# Antibody Fv variants against a Burkholderia nuclear transport factor 2 family protein

An arginine projecting from a strand marked this site on the target, a nuclear transport factor 2 family protein from Burkholderia. Around it lay a helix rich in charged residues and a stretch of sheet with exposed hydrophobic side chains.

Target sequence, possibly a single domain: MVSSSDALYTRQVDTYLKALERGDVAAICALFTPDARIYSPFLGWMQPKPFFDKVDAASGQSRITPIDICVSTTGARRATGYFVYDWGLKDGSAVQFECVDVFEFDDSGLIERMVIVYDTHPVRSAVGDKYA

Starting Fv: VH: QVQLVQSGAEVKKPGASVKVSCKGSGYTFTNSYIHWVRQAPGQRLEWIGEIFVEYRSPKYNQKFKGRVTLTVDISASTAYMELSSLRSEDTAVYYCARTDSEYYYPGMDIWGQGTLVTVSS VL: DVVMTQSPLSLPVTPGEPASISCRSSQSVHPLAISRRYNWYLQKPGQSPQLLIYGLSNRASGVPDRFSGSGSGTDFTLKISRVEAEDVGVYYCMQSFLFPETFGQGTKVEIK

This is the structural model for those sequences.
């Protein structure tokens, strides 16, 4: 039971991952609705452009290895992208982590909400986390 | 028949620039990354950079920072590499190669024939 | 940059015998990414490089089944089960998980 909407959501996730890999903030932001929100484990809720500008400012060159793209079994306008992020930093070092992004779409297939899920343990030293 | 065909050999003086072309045929050109790789005499292969054809979006080896420019002309199915401020150590065979952007990372499966660039005073 | 180190750098072979080329990367790759970011290329004398193995262990189109790739962590191997005369040339491992993409030094395989 793959709907035409599910095929659209899958294409939008694939487009997002390719744009993220190449660091194209304008192409990334074009996939979002104007009032979309992104949840990041370290940055909390942000709007797309400020969020991806911060990512771009911290980044050198990165690689994205897609593992799978999944669609909702509940009929919701939702998909997930599961991937490994080889995040290159400005200083030439790199952090590798698994990431799952959960996308919720509007009727036209634009992203209105994204929740970023990853284990913060591998990245804590790069971002200065402390144990509570 | 999927092919990449490059422009002919070039002889340049130090300080000059060179622009090598790479024409693709037999496939949808926008469904690819075009990589540029060089090989100096007796040396290993060295990656220069890549360009995602659909978005005209290049990534560069930082070793060539400020000296290399990758571009595409989609209507002509042609990629270009321009290397400026040439030095004698830039003498090498320059290859273009594609990876298919529809697969996740299939390797450089089609290579051009190479273009010898000789830099001598 | 990720440094790819091949061993041996020169490999004289007798036709019909097996051969093995090792490659080590200076940085480890996330286990889920390993199968998509390592390649092997062959450059025969006077020719452009050609893809042999992509994504660690997948043979490129037209590559005979005597070639196989494997690896884990930082250690990767290309095996030729029975070397043939047309297998001479320089073999390069390559990583594409971090920029810049980097090649090994090459292993020159030749008939002894």
């Amino acid at each position: 039971m793959v709907s035409s909407s599910d095929a659209l959501y899958t294409r939008q996730v694939d487009t997002y991952l390719k744009a993220l890999e190449r660091g194209d903030v304008a192409a990334i932001c074009a996939l979002f609705t104007p009032d979309a929100r992104i949840y990041s484990p370290f940055l909390g809720w942000m709007q797309p452009k400020p969020f991806f500008d911060k990512v771009d400012a911290a980044s050198g060159q990165s690689r994205i290895t897609p593992i799978d793209i999944c669609v909702s079994t509940t009929g919701a306008r939702r998909a997930t992208g599961y991937f490994v992020y080889d995040w290159g930093l400005k200083d030439g070092s790199a952090v590798q982590f698994e990431c799952v992004d959960v996308f919720e779409f509007d009727d036209s297939g634009l992203i209105e909400r994204m929740v970023i899920v990853y284990d913060t343990h591998p990245v804590r030293s790069a971002v200065g986390d402390k144990y509570a | 028949q999927v092919q990449l065909v490059q422009s002919g050999a070039e002889v340049k003086k130090p300080g000059a620039s060179v622009k090598v072309s790479c024409k693709g045929s037999g496939y949808t050109f926008t469904n690819s990354y075009i990589h540029w790789v060089r090989q100096a005499p007796g040396q290993r292969l060295e990656w220069i950079g890549e360009i995602f054809v659909e978005y005209r979006s290049p990534k560069y080896n930082q070793k060539f920072k400020g000296r290399v420019t990758l571009t595409v002309d989609i209507s002509a199915s042609t990629a270009y590499m321009e290397l400026s401020s040439l030095r004698s150590e830039d003498t090498a065979v320059y290859y273009c190669a594609r990876t298919d952007s529809e697969y996740y990372y299939p390797g450089m499966d089609i290579w051009g024939q190479g273009t010898l660039v000789t830099v001598s005073s | 940059d990720v440094v790819m180190t091949q061993s041996p750098l020169s490999l004289p072979v007798t036709p019909g015998e097996p051969a093995s080329i090792s490659c080590r990367s200076s940085q480890s790759v996330h286990p889920l990414a390993i199968s998509r970011r390592y390649n092997w290329y062959l450059q025969k004398p006077g020719q452009s490089p050609q893809l042999l193995i992509y994504g660690l262990s997948n043979r490129a189109s037209g590559v005979p089944d005597r070639f196989s790739g494997s690896g884990s962590g930082t250690d990767f191997t290309l095996k030729i089960s029975r070397v043939e005369a047309e297998d001479v040339g320089v073999y390069y491992c390559m990583q594409s998980f971090l920029f810049p993409e980097t090649f090994g030094q090459g292993t020159k395989v030749e008939i002894k």

Every structure and outcome here was computed, and none was measured. Binder residues are labelled VH or VL, and numbering is sequential along each chain rather than by an antibody scheme.

In the starting model, that arginine, target Arg63, formed salt bridges with VH Glu50 and VL Glu101. CDR-H2 faced the helix, and CDR-L1 lay across the strands. Each variant was compared with its parent, the best design up to that point.

## 1. VH Tyr55→Leu

VH Tyr55→Leu seemed to enhance predicted affinity greatly. In CDR-H2, the tyrosine had rested on target Arg22, whereas leucine settled against target Ala19. Arg22 gained a salt bridge with VH Glu50 and hydrogen bonds with VH Ser57, suggesting that the smaller side chain let it reach polar partners. That apparently outweighed lost contacts with target Gln61 and Pro66, and the mutation was carried forward.

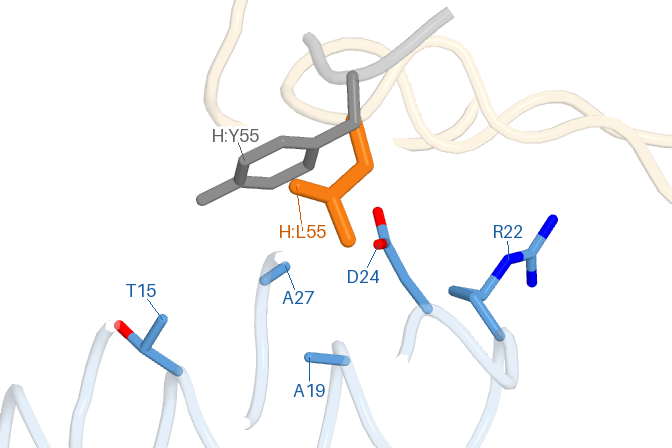
VH Tyr55→Leu, with the old side chain in gray, the new one in orange, and target residues including Ala19 and Arg22 in blue. These views use one predicted model apiece and draw its polar contacts as dashes; the text follows the consensus of the predictions, so the two can differ.

## 2. VH Tyr105→Trp and VL Ala33→Val

Introducing VH Tyr105→Trp and VL Ala33→Val was predicted to raise binding. In CDR-L1, alanine had only grazed target Thr65, while the larger valine packed against both Thr65 and Val84. VH position 105, in CDR-H3, made no consistent target contact in either parent or variant. Better packing was the visible change, but neither mutation was tested alone. Both were kept.

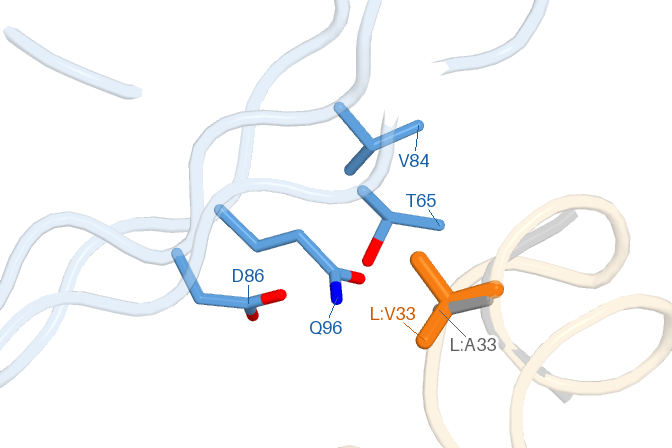
VL Ala33→Val beside target Thr65 and Val84.

## 3. VH Pro58→Thr, VL His30→Thr and VL Ser96→Asp

In simulations of the complex, the variant with VH Pro58→Thr, VL His30→Thr and VL Ser96→Asp was predicted to bind far less favorably than the parent. The CDR-L1 histidine had covered target Val84, Gln96 and Glu98, with hydrogen bonds to Gln96 and Glu98. Threonine retained only the packing against Gln96.

VL Asp96 preserved the backbone hydrogen bond to target Arg63, and VH Thr58 remained peripheral. Reduced coverage of the sheet was a plausible cause, especially as VL Leu32 also lost target Ile67. The parent stood.

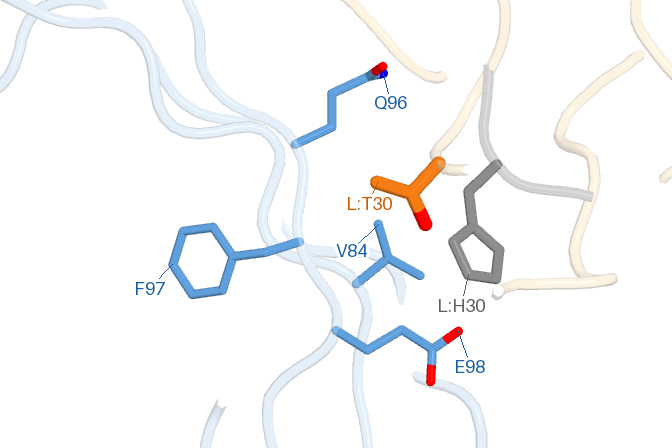
VL His30→Thr with target Val84, Gln96, Phe97 and Glu98.

## 4. VL Leu32→Tyr and VL Glu101→Trp

With VL Leu32→Tyr and VL Glu101→Trp applied, binding was expected to go down sharply. The leucine had fitted against target Ile67 and Tyr82, and the CDR-L3 glutamate had paired with target Arg63. The variant could not be placed reliably, so its contacts were unknown. Losing the charge pair, adding aromatic bulk, or both may have been responsible, and neither mutation was kept.

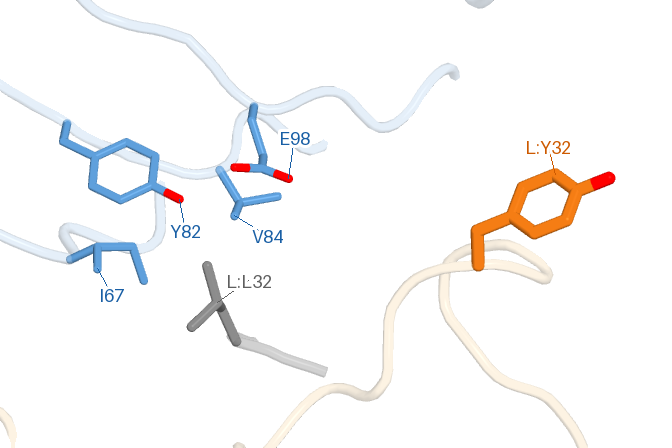
VL Leu32→Tyr, overlaid on the parent's pose, near target Ile67 and Tyr82.

## 5. VH Leu55→Ile

VH Leu55→Ile appeared to diminish modelled affinity. Leucine had packed against target Ala19 and Ala27, but isoleucine only skimmed them. Its branch lies closer to the backbone, a shape that probably suited this alanine patch less well. A new salt bridge between VH Glu102 and target Arg11 did not compensate, and leucine stayed.

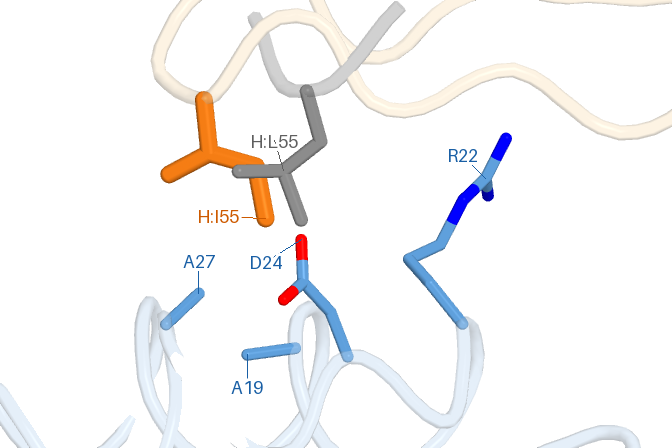
VH Leu55→Ile among target Ala19, Arg22, Asp24 and Ala27.

## 6. VH Ser57→Phe and VL Arg36→Lys

Introducing VH Ser57→Phe and VL Arg36→Lys lowered predicted binding greatly. The CDR-H2 serine had hydrogen-bonded to target Arg22, while the CDR-L1 arginine had lain along target Thr65 and Ile67 and bonded to the Ile67 backbone. Phenylalanine lacks a hydroxyl, and lysine keeps the charge without arginine's broad hydrogen-bonding group. Either could have mattered, but no dependable pose emerged to distinguish them. Both were dropped.

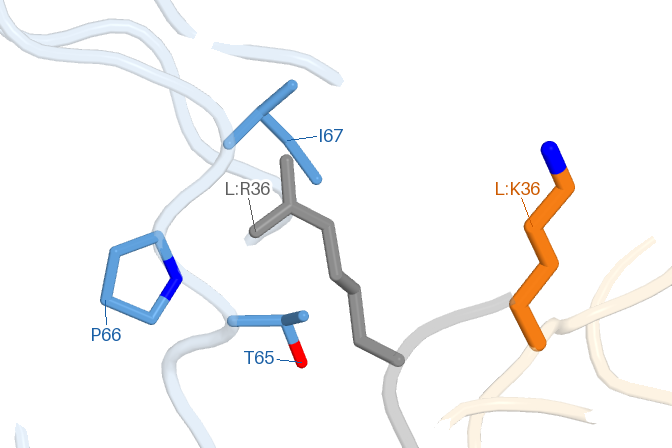
VL Arg36→Lys, overlaid on the parent's pose, beside target Thr65, Pro66 and Ile67.

## 7. VH Tyr33→Gln

In the modelled complex, the VH Tyr33→Gln variant was expected to bind about as favorably as the parent. This CDR-H1 tyrosine had merely brushed target Lys18, Glu21 and Arg22, and glutamine brushed Arg22 alone. Nearby contacts shifted, including loss of a hydrogen bond from VH Ser57 to Arg22, with no clear net effect. The ring seemed to contribute little, and the parent was retained.

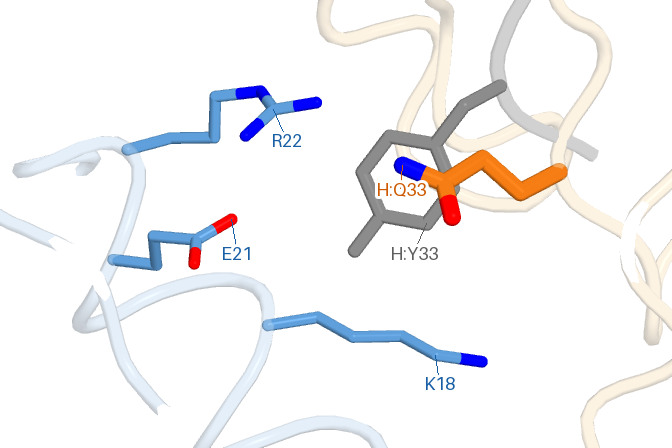
VH Tyr33→Gln near target Lys18, Glu21 and Arg22.

## 8. VH Phe52→Trp and VL Arg36→Phe

When VH Phe52→Trp and VL Arg36→Phe were applied, computed binding went down steeply. Tryptophan added target Ala19 to the existing packing against Lys18 and Arg22. However, VH Leu55 lost its alanine patch and VH Glu50 lost its salt bridge to target Arg63, perhaps because the larger ring crowded CDR-H2.

VL Phe36 still covered target Thr65 and Ile67 but could not supply arginine's hydrogen bond to the backbone. The two effects were not separable, and the variant was set aside.

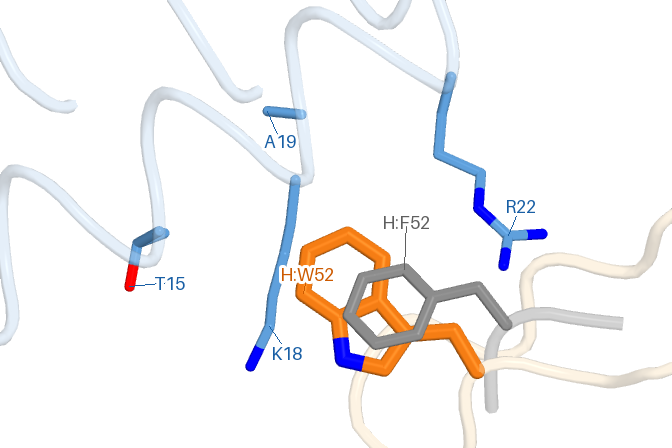
VH Phe52→Trp with target Lys18, Ala19 and Arg22.

## 9. VH Ser57→Arg and VL Val29→Ile

Together, VH Ser57→Arg and VL Val29→Ile seemed to diminish predicted affinity severely. The valine had scarcely reached target Gln96, whereas the serine had been a hydrogen-bond partner of target Arg22. A long cation beside that arginine was the likelier problem, although the variant's pose was too uncertain to confirm it. The parent stood.

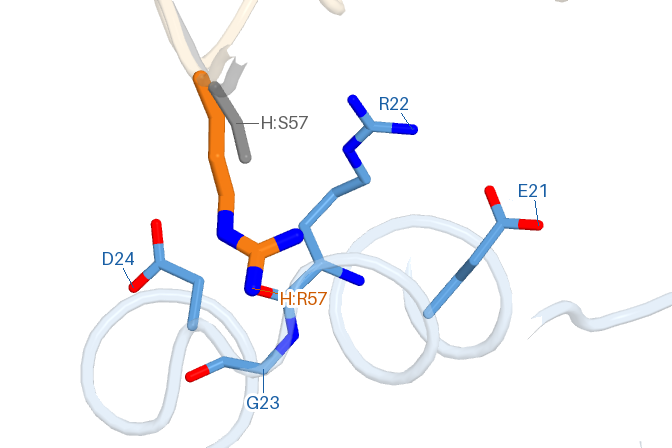
VH Ser57→Arg, overlaid on the parent's pose, near target Glu21, Arg22 and Asp24.

## 10. VH Tyr104→Trp and VL Ser96→Gly

Introducing VH Tyr104→Trp and VL Ser96→Gly was predicted to leave binding essentially intact. The CDR-H3 tyrosine had packed against target Pro66 and Ile69. Tryptophan extended onto Ile67 and Asp68 and hydrogen-bonded to Asp14. In CDR-L3, glycine kept the backbone bond to target Arg63, which needs no side chain.

Meanwhile, VH Glu50 lost its salt bridge to Arg63 and VL Arg36 its bond to Ile67, possibly cancelling the gains. Neither mutation was adopted.

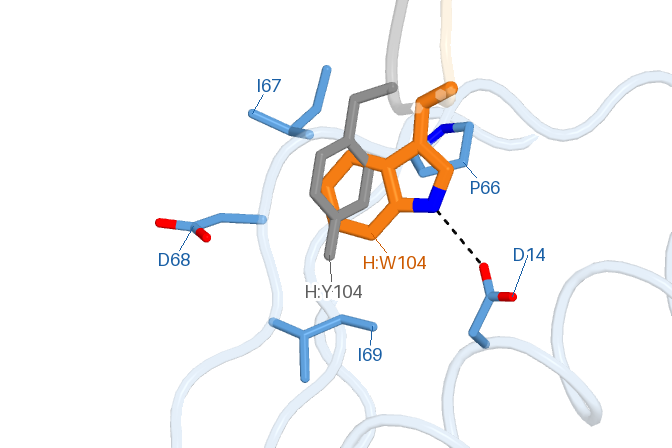
VH Tyr104→Trp with target Asp14 and Pro66 through Ile69.

## 11. VL Val29→Ser, VL His30→Phe and VL Val33→Ala

In simulations, the variant with VL Val29→Ser, VL His30→Phe and VL Val33→Ala was predicted to bind more favorably than the parent. Serine turned a marginal CDR-L1 position into a hydrogen-bond partner for target Asp86. Phenylalanine gave up histidine's hydrogen bonds but kept its packing against target Val84, Gln96 and Glu98 and added Phe97, suggesting that a broad ring mattered more than polarity.

Alanine, the starting residue at VL position 33, now reached target Thr65 and Val84 as valine had, so the extra bulk appeared unnecessary in this setting. No single mutation could be credited, and all three were carried forward.

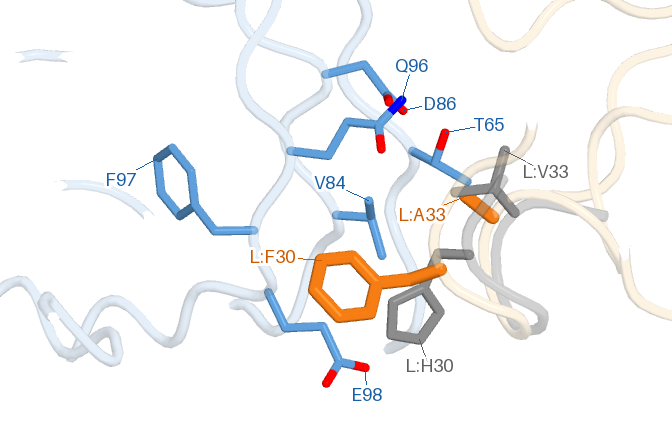
VL His30→Phe and VL Val33→Ala with target Thr65, Val84, Gln96, Phe97 and Glu98.

## 12. VH Tyr33→Asn and VL Arg37→Asn

With VH Tyr33→Asn and VL Arg37→Asn applied, binding was expected to fall substantially. The CDR-L1 arginine had linked helix and strand, pairing with target Glu21, packing against Arg63, and hydrogen-bonding to Thr65 and the Ile64 backbone. The short, neutral asparagine kept only the Thr65 bond. VH position 33 remained marginal and had tolerated glutamine, so the arginine's loss probably dominated. Both mutations were discarded.

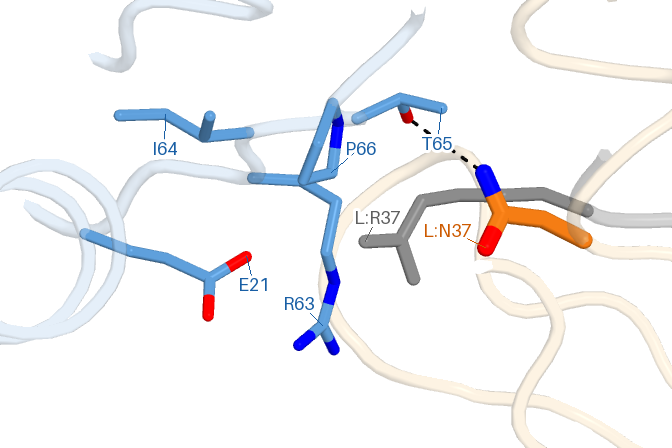
VL Arg37→Asn among target Glu21, Arg63, Ile64 and Thr65.

## 13. VH Leu55→Phe

VH Leu55→Phe seemed to leave computed affinity about the same. Phenylalanine preserved leucine's contact with target Ala19 and added Lys18 and Arg22 without evident benefit. Ring size alone therefore did not explain tyrosine's poorer showing. Leucine and phenylalanine both packed against Ala19, while tyrosine and isoleucine did not, making that contact the more consistent explanation. Leucine was retained.

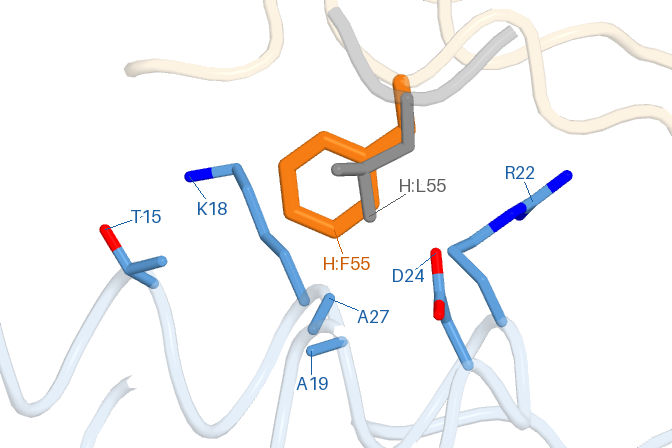
VH Leu55→Phe beside target Lys18, Ala19 and Arg22.

## 14. VL Ser29→Asp, VL Ala33→Leu and VL Arg37→Asn

Introducing VL Ser29→Asp, VL Ala33→Leu and VL Arg37→Asn was predicted to lower binding drastically. With no trustworthy pose, only the parent's contacts offered clues. Aspartate put a negative charge where serine had bonded to target Asp86, leucine may have overfilled the space by target Thr65 and Val84, and asparagine again removed the charged partner of target Glu21. None was kept.

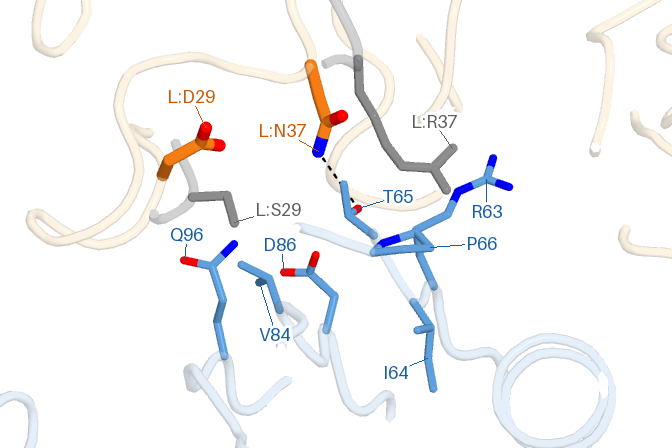
VL Arg37→Asn and VL Ser29→Asp with target Arg63, Ile64, Thr65 and Asp86.

## 15. VH Pro58→Ala

In the modelled complex, the VH Pro58→Ala variant was predicted to bind about as favorably as the parent. Both residues sat at the fringe of target Arg22, and no other contacts changed. CDR-H2 apparently did not depend on proline's rigidity here. The parent remained in place.

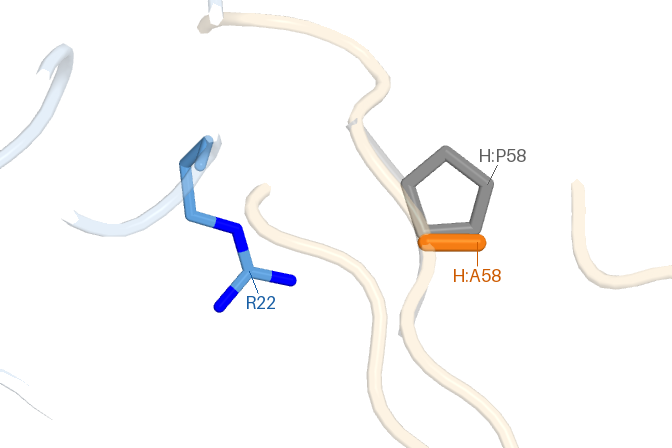
VH Pro58→Ala near target Arg22.

## 16. VH Glu50→Trp and VH Lys59→Tyr

When VH Glu50→Trp and VH Lys59→Tyr were applied, predicted binding dropped sharply. The glutamate had bridged target Arg22 and Arg63, despite lying near target Glu21, and the lysine had packed against Arg22 and Gln61. Two aromatics removed these charges and may have crowded CDR-H2, though the variant gave no reliable pose to inspect. It was not carried forward.

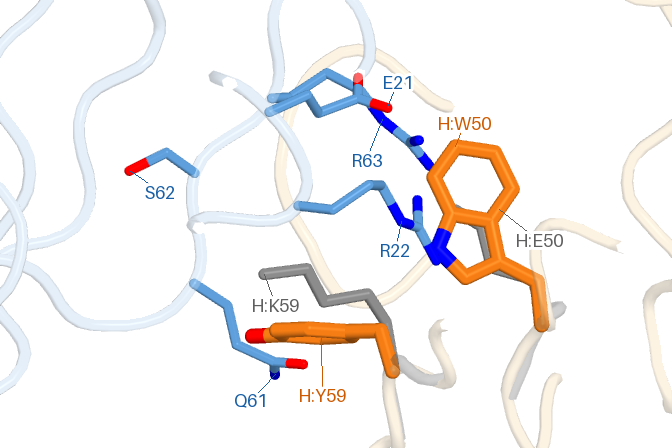
VH Glu50→Trp and VH Lys59→Tyr, overlaid on the parent's pose, with target Arg22, Gln61 and Arg63.

## 17. VH Ser57→Ile, VL Ser28→Tyr and VL Phe99→Arg

VH Ser57→Ile, VL Ser28→Tyr and VL Phe99→Arg appeared to diminish modelled affinity greatly. In the parent, VH Ser57 had bonded to target Arg22, the VL Ser28 backbone had bonded to target Gln96, and VL Phe99 in CDR-L3 had covered target Gln61, Ser62 and Arg63. The variant's placement was uncertain, but repulsion from Arg63 and loss of the hydroxyl beside Arg22 were plausible causes. The parent stood.

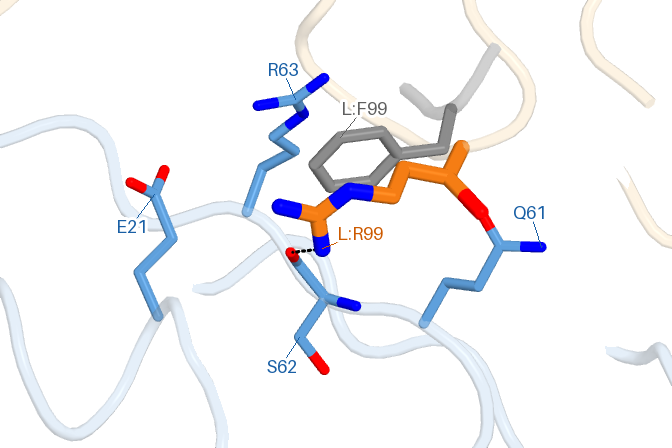
VL Phe99→Arg with target Glu21, Gln61, Ser62 and Arg63.

## The best design and what the predictions favored

Variant 11 was the best overall, with predicted binding far better than the starting design's and a confidently modelled interface. It carried VH Tyr55→Leu, VH Tyr105→Trp, VL Val29→Ser and VL His30→Phe.

Final Fv: VH: QVQLVQSGAEVKKPGASVKVSCKGSGYTFTNSYIHWVRQAPGQRLEWIGEIFVELRSPKYNQKFKGRVTLTVDISASTAYMELSSLRSEDTAVYYCARTDSEYYWPGMDIWGQGTLVTVSS VL: DVVMTQSPLSLPVTPGEPASISCRSSQSSFPLAISRRYNWYLQKPGQSPQLLIYGLSNRASGVPDRFSGSGSGTDFTLKISRVEAEDVGVYYCMQSFLFPETFGQGTKVEIK

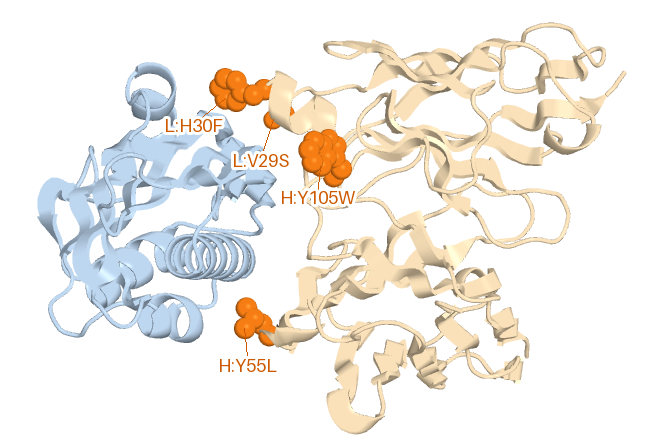
The whole final complex, with the target in pale blue, the binder in pale orange, and side chains that differ from the start as orange spheres.

At the charged centre, the predictions favored acidic side chains at VH 50 and VL 101 for target Arg63, with VH 50 also serving Arg22, and arginine at VL 37 for target Glu21. Along the helix, they favored phenylalanine at VH 52, a small polar serine at VH 57, and leucine or phenylalanine at VH 55 to reach target Ala19.

Across the strands, the preferred combination had aromatic rings at VL 30, VL 99 and VH 104, serine at VL 29, leucine at VL 32, a small hydrophobic residue at VL 33, and arginine at VL 36 to bond with the target backbone. VH 33 tolerated glutamine, and VH 58 tolerated alanine.

The predictions disfavored trading salt bridges for bulk, enlarging VH 57, shrinking VL 30, replacing the arginine at VL 36 or VL 37, and adding like charges beside target Arg22, Arg63 or Asp86. Those cautions came from combined mutations, so they were less certain than the preference at VH 55, where each alternative was tested alone.